Scientist: How does a nanobody grip a target sheet where oily side chains lie among charged and polar ones, bordered by loops? It has to pay for the water it displaces.

The target is a MoaD/ThiS family protein from Planctomycetia: MKITIEYYGIPRQRVGIAREFYEFDGEEMGIHDVIRTVAKKHPAFEKHCMDGDILNKHMVVNLNGNQFFQSEDGLARDGDALLILSMDAGG

The starting nanobody, numbered sequentially along its chain, is: EVQLLESGGGLVQPGGSLRLSCAASGFTVSSYLMSWVRQAPGKGPEWVSGHGGTDYSQYYADSVKGRFTISRDNSKNTLYLQMNSLRAEDTAVYYCARYDRDENLSGPDYRGQGTLVTVSS

The two are predicted to dock like this:
């Protein structure tokens, strides 16, 4: 399956790109596992946007511009865009 | 042409309530991720609440959760923020914003002047 990651605010500043394409095996993947993969690929994301193994409290995720997740509990499927947004002004 | 017009701010005592309105034109609010962002004097912008493209998807910052409610009226193309149990620290200019998923925008797209909320004894 193919997932687009869209970065807004602090995530974009730290990663340095607006969006990125990822390919995963299978028909669906947990949003938590997608975020962990992003953090492994981008040390700046891990350093500034994560708190240990999860997004820090200043980040929020939204699927396709439609659905917010309060914790990284949702599933992503082929063709989905995962929006990673910062709640605070970027530094 | 895209426009956002915030209104409903004012002076209110602690514990009071206000309802902010954001009248949109040039686009349909239900088709976009919408948000309320506030900026207190001398501070950077703080994202307060978000409303996804669906009627059931809403997000709140921890500082306002349980006190503020985001909503929209699609027939009026208007976004609302109901603010209850207001505190001095809620004093700020409140802006509504759209996330235009154009790769040239890194964050919320502000088009209005904002509406000032002052919470003071």
């Amino acid at each position: 399956m193919k997932i687009t990651i869209e970065y807004y605010g602090i995530p974009r500043q730290r990663v340095g790109i607006a969006r990125e394409f990822y390919e995963f095996d299978g028909e669906e993947m947990g949003i938590h596992d997608v975020i962990r993969t992003v953090a492994k690929k981008h040390p700046a994301f891990e350093k500034h946007c994560m708190d240990g193994d999860i997004l820090n409290k200043h980040m929020v995720v939204n699927l396709n511009g439609n659905q917010f997740f309060q914790s990284e509990d949702g599933l992503a499927r082929d063709g989905d865009a995962l929006l990673i947004l910062s709640m605070d002004a970027g530094g | 042409e895209v426009q956002l017009l915030e209104s409903g701010g004012g002076l209110v005592q602690p514990g009071g309530s206000l309802r902010l309105s954001c009248a949109a034109s040039g686009f349909t609010v239900s088709s976009y991720l919408m948000s309320w962002v506030r900026q207190a004097p001398g501070k950077g912008p703080e994202w307060v609440s978000g409303h996804g493209g669906t009627d059931y998807s809403q997000y709140y910052a921890d500082s306002v959760k349980g006190r503020f409610t985001i909503s929209r009226d699609n027939s009026k193309n208007t976004l609302y923020l109901q603010m209850n149990s207001l505190r001095a620290e809620d004093t700020a200019v409140y802006y509504c914003a759209r996330y235009d998923r154009d790769e040239n925008l890194s964050g919320p797209d502000y088009r209005g002047q904002g509406t000032l909320v002052t919470v003071s004894s």

Colleague: Every structure and binding effect here is computed, not measured. Substitutions are always in the binder, and the partners they touch belong to the target.

Scientist: Glu103 in CDR3 grazes target Arg19. Is binding lower or higher after Glu103Phe?

Colleague: Lower, by prediction, and the complex has no reliable arrangement. An acid may suit that positive neighbour better than an aromatic ring does.

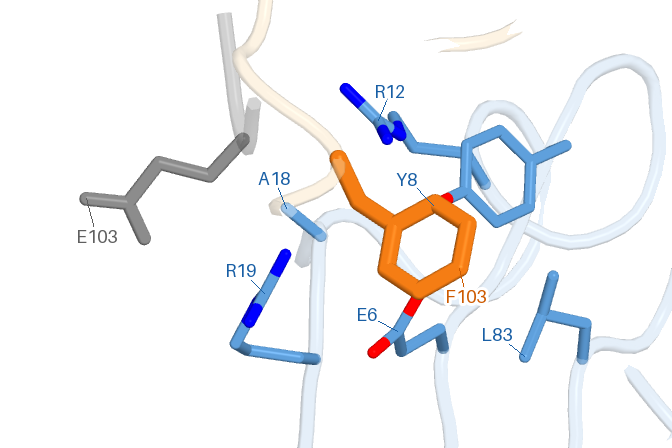
Glu103Phe overlaid on the starting pose near target Arg19, with the old side chain gray, the new orange and target residues blue. The close-ups each come from a single predicted structure, whose polar contacts are dashed; some don't hold up in repeat predictions, and the text doesn't count them.

Scientist: Leu33 in CDR1 rests against Asn62, Gly65 and Phe68. Would Leu33Tyr mature affinity?

Colleague: No, it sharply erodes predicted affinity, leaving no dependable pose. Tyrosine is probably too bulky for the space leucine fills.

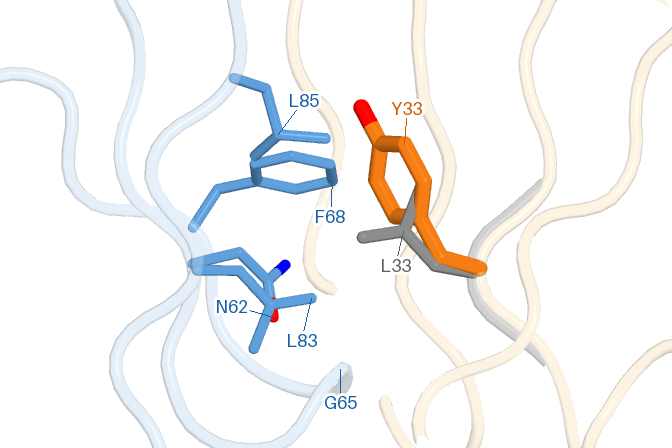
Leu33Tyr overlaid near target Asn62, Gly65 and Phe68.

Scientist: Leu105 in CDR3 skims Tyr8 and Arg12. If the incumbent, our best design so far, acquires Leu33His/Leu105Tyr, which way does binding move?

Colleague: Far downward, most likely, with the docking uncertain. A second ring at 33 fits the crowding idea, but Tyr105 could share the blame.

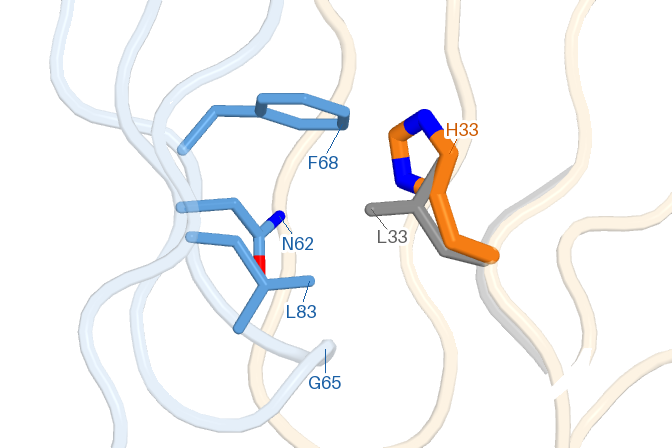
Leu33His overlaid near target Asn62, Gly65 and Phe68.

Scientist: In CDR2, Gly52 brushes Gly65, Asn66 and Phe68, while Ser57 hydrogen-bonds to the latter two's backbones. CDR3's Arg101 forms a salt bridge with Glu6, hydrogen-bonds to Arg19 and Asn64, and lies against Asn64 and Leu83. What does Gly52Phe/Ser57Asp/Arg101His do to affinity?

Colleague: It greatly lowers computed affinity, and no convincing complex forms. Several polar links are at risk together, so no single cause stands out.

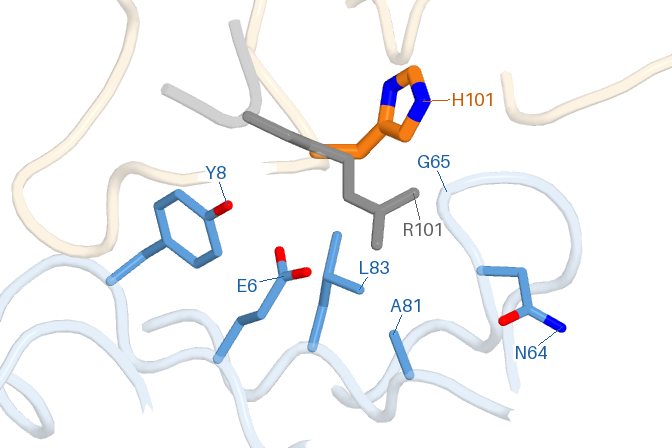
Arg101His overlaid near target Glu6, Asn64 and Leu83.

Scientist: By your best estimate, does Arg101Met alone strengthen, weaken or preserve binding?

Colleague: It weakens it greatly, by this estimate, with no trustworthy pose. Methionine is long and flexible but uncharged, suggesting that arginine's polar tip matters.

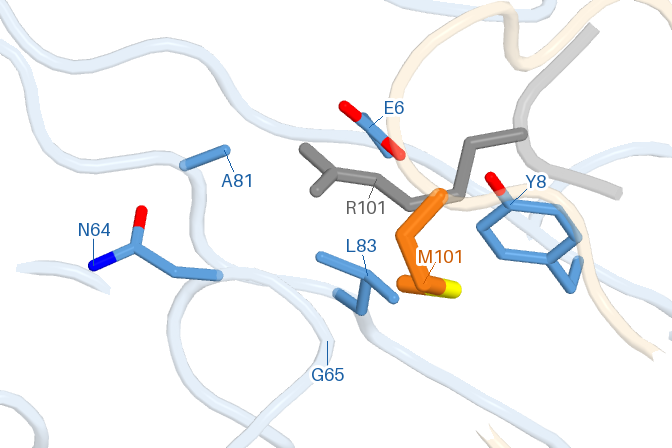
Arg101Met overlaid near target Glu6, Asn64 and Leu83.

Scientist: Ser106 in CDR3 lightly touches Tyr8 and Arg12. Is Ser57Phe/Arg101Lys/Ser106Tyr a stronger binder than the incumbent?

Colleague: No, it is predicted to be much weaker, its placement unresolved. Lysine keeps the charge without arginine's spread of hydrogen-bond donors, though either new ring might also interfere.

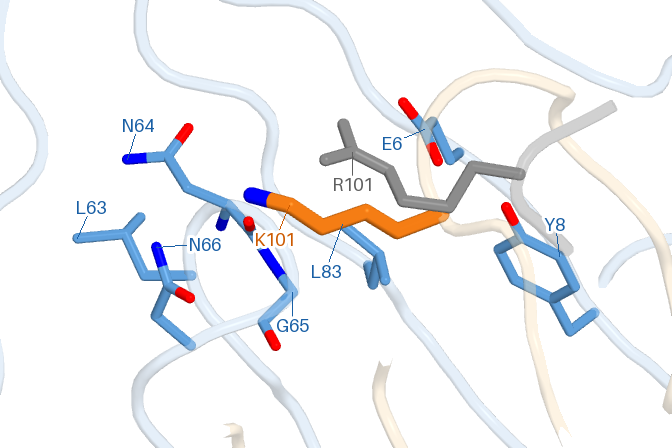
Arg101Lys overlaid near target Glu6, Asn64 and Leu83.

Scientist: Given Arg101's contact with Leu83, is binding lower or higher after Arg101Leu?

Colleague: Much lower in the model, without a settled pose. As with methionine, hydrophobic contact apparently cannot replace the salt bridge and side-chain hydrogen bonding.

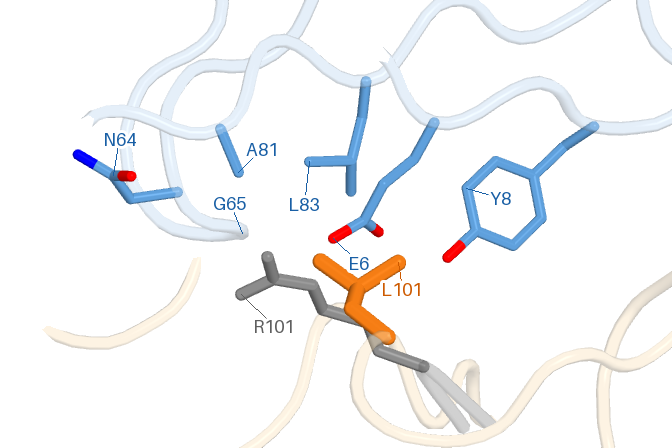
Arg101Leu overlaid near target Glu6, Asn64 and Leu83.

Scientist: In CDR2, Tyr56 has no steady partner, while Tyr59 lies against Val60, Phe68, Gln70 and Met87. Would Tyr56Gly/Tyr59Phe/Leu105Asp mature affinity?

Colleague: Yes, predicted affinity rises, and this becomes the incumbent. Phe59 keeps the same partners, Gly56 grazes Asn66, and Asp105 skims Tyr8. Binder Ser57 gains a backbone-to-backbone hydrogen bond with Asn66. Glycine may let the loop settle, though this step doesn't isolate it.

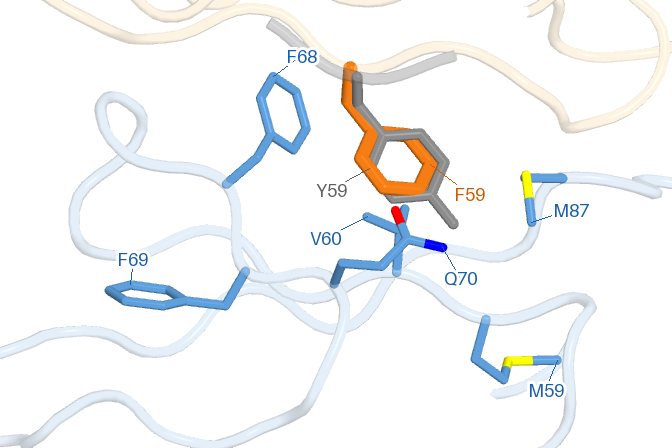
Tyr59Phe beside target Val60, Phe68, Gln70 and Met87.

Scientist: If that glycine beside Asn66 undergoes Gly56Asp, which way does binding move?

Colleague: Downward, the prediction says. Asp56 finds no lasting partner, and binder Ser57 loses its new bond, although framework Trp47 gains contact with Val60. Position 56 seems to benefit from glycine's backbone freedom.

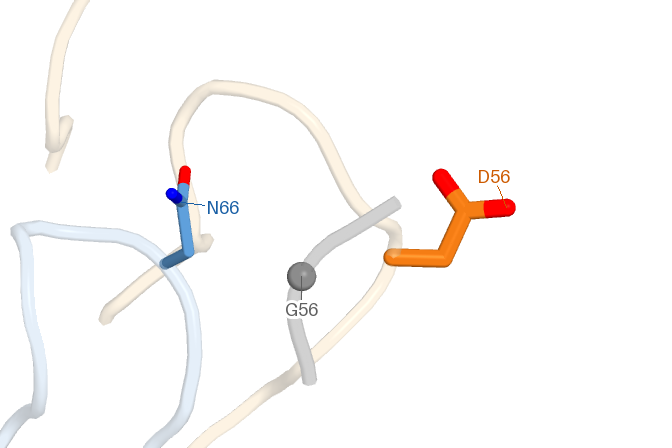
Gly56Asp near target Asn66.

Scientist: Thr54 in CDR2 just reaches Asn66. What does Thr54Gly/Phe59Tyr do to affinity?

Colleague: It raises modelled affinity, and both substitutions carry forward. Their own contacts are unchanged, but binder Gly53 and Asp55 gain hydrogen bonds to Asn66. Another glycine plausibly helps its neighbours approach, though the restored tyrosine may contribute.

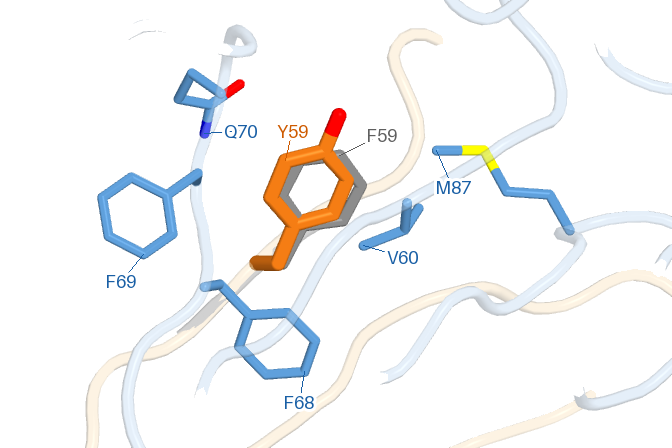
Phe59Tyr beside target Val60, Phe68, Gln70 and Met87.

Scientist: Would you estimate that Gly54Ser/Asp55Thr, changing two residues facing Asn66, strengthens, weakens or preserves binding?

Colleague: It weakens it severely, by this estimate, and the pose becomes uncertain. Serine may restrict the turn, or threonine may miss aspartate's hydrogen bond.

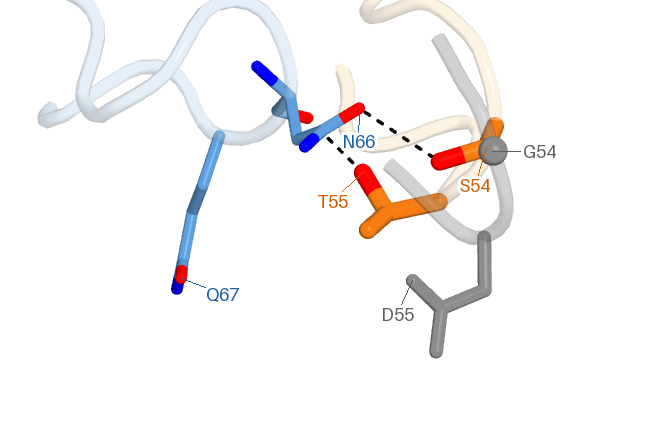
Gly54Ser/Asp55Thr near target Asn66 and Gln67.

Scientist: Leu33 now rests on Phe68, CDR2's Gln58 brushes it, and Tyr59 covers the patch around it. Is Leu33Ser/Gln58Leu/Tyr59Gly stronger than the incumbent?

Colleague: No, far weaker by prediction. Ser33 keeps Phe68 and hydrogen-bonds to Asn62 and Gly65, but Leu58 has no steady contact and Gly59 scarcely reaches Phe68. The binder shifts, breaking its hydrogen bonds from Trp47 to Met87 and Gly53 to Asn66. Losing the ring at 59 is a plausible cause, but it isn't tested alone.

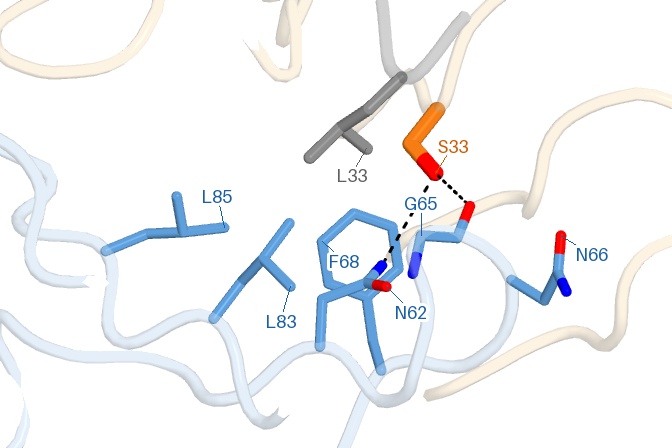
Leu33Ser beside target Asn62, Gly65 and Phe68.

Scientist: Gly53 in CDR2 hydrogen-bonds through its backbone to Gly65 and Asn66. Is binding lower or higher after Gly53Arg?

Colleague: Lower, as computed. Arg53 keeps those bonds, leans on both residues and bonds to Asn64's backbone. Binder Arg101, however, loses its own bond there and its Leu83 contact. The two arginines may compete for one site.

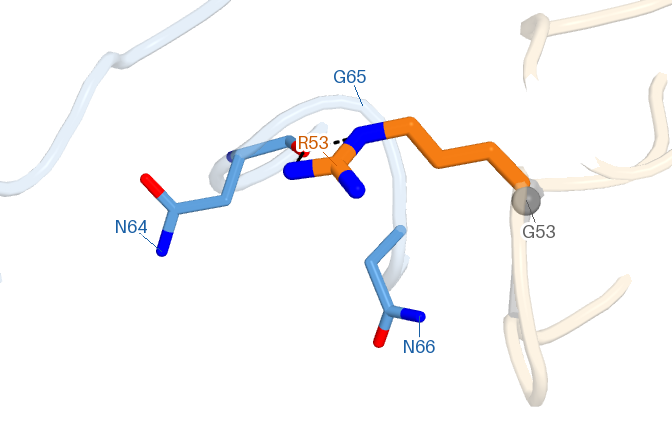
Gly53Arg beside target Asn64, Gly65 and Asn66.

Scientist: Gly52 and Gln58 both graze Phe68, and Asp105 now skims Arg12. Would Gly52Asn/Gln58Thr/Asp105Ile mature affinity?

Colleague: No, expected affinity erodes badly, with no reliable docking. Position 52 may lack room for a side chain, but these faint contacts don't establish a cause.

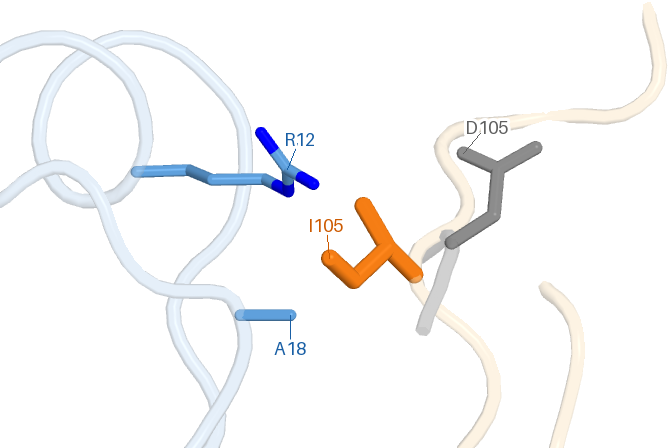
Asp105Ile overlaid on the incumbent's pose near target Arg12 and Ala18.

Scientist: Arg101 still pairs with Glu6, and Glu103 now lies against Arg19. Suppose the incumbent acquires Arg101Lys/Glu103Thr: where does binding go?

Colleague: Steeply downward, most likely, and no clear pose emerges. This again suggests that charge alone is insufficient at 101, although lysine is never tested by itself.

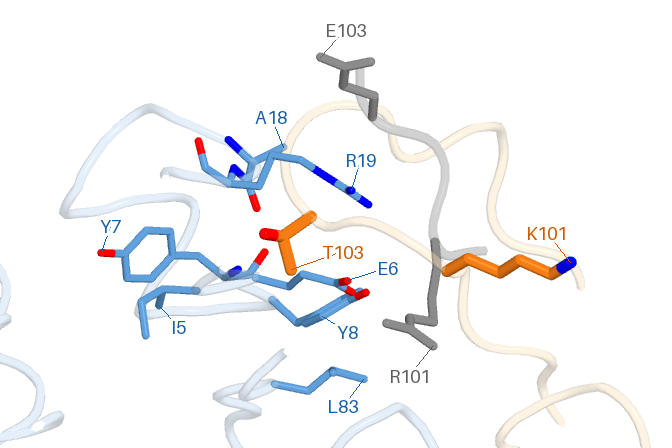
Arg101Lys/Glu103Thr overlaid near target Glu6, Arg19 and Leu83.

Scientist: With Asp105 only brushing Arg12, what does Asp105Leu do to affinity?

Colleague: It raises predicted affinity greatly, giving a new incumbent. Leu105 nestles against Glu6, Ala18 and Arg19, and its backbone hydrogen-bonds to Arg12. Binder Leu33, Pro45 and Trp47 gain packing, though Arg101 loses its backbone bond to Arg19. Leucine probably covers the carbon stretches of those charged side chains, where aspartate might be repelled by Glu6.

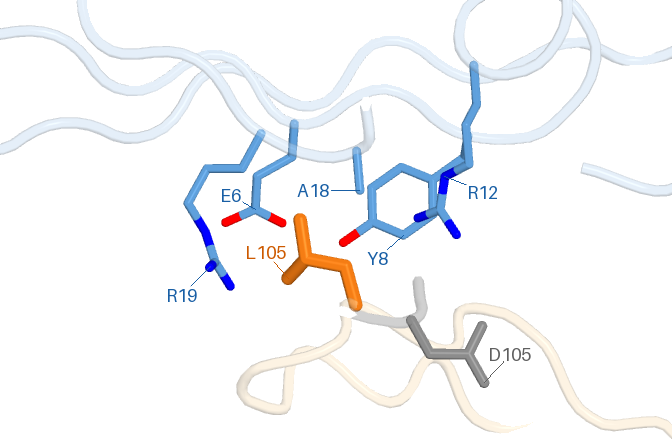
Asp105Leu beside target Glu6, Arg12, Ala18 and Arg19.

Scientist: Which design ranks highest overall?

Colleague: That one, predicted to bind far better than the start, with a confidently modelled interface: EVQLLESGGGLVQPGGSLRLSCAASGFTVSSYLMSWVRQAPGKGPEWVSGHGGGDGSQYYADSVKGRFTISRDNSKNTLYLQMNSLRAEDTAVYYCARYDRDENLSGPDYRGQGTLVTVSS

Positions 59 and 105 are back to their starting residues, so the net change is Thr54Gly/Tyr56Gly. Leu105 hardly touches the target in the starting design, so its closer fit here may depend on the altered CDR2.

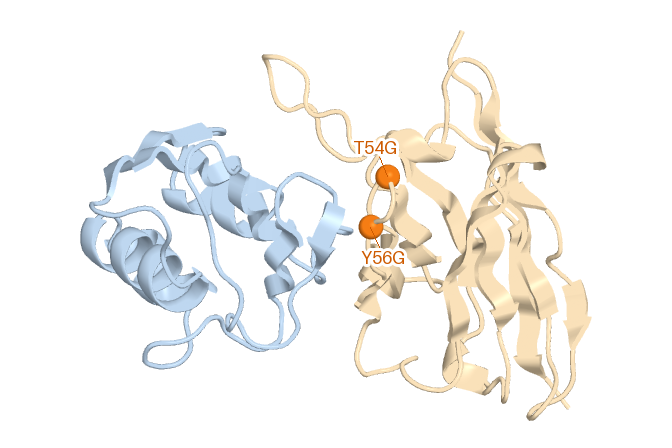
The whole final complex, target pale blue and binder pale orange, with orange spheres marking Thr54Gly/Tyr56Gly.

Scientist: So what does this target want from a binder?

Colleague: The predictions favor hydrophobic cover for target Val60, Phe68 and Met87, supplied by binder Leu33, Trp47 and an aromatic ring at 59, while binder Tyr99 covers target Tyr8 and Leu85. In CDR3, they favor arginine at 101 to engage target Glu6 and Asn64, glutamate at 103 beside target Arg19, and leucine at 105. In CDR2, they favor glycines at 54 and 56, apparently letting Gly53, Asp55 and Ser57 hydrogen-bond to the target's Asn66 loop. They argue against rings at binder position 33, replacing Arg101, placing a rival arginine at 53 and, less certainly, adding bulk at 52 or removing the ring at 59.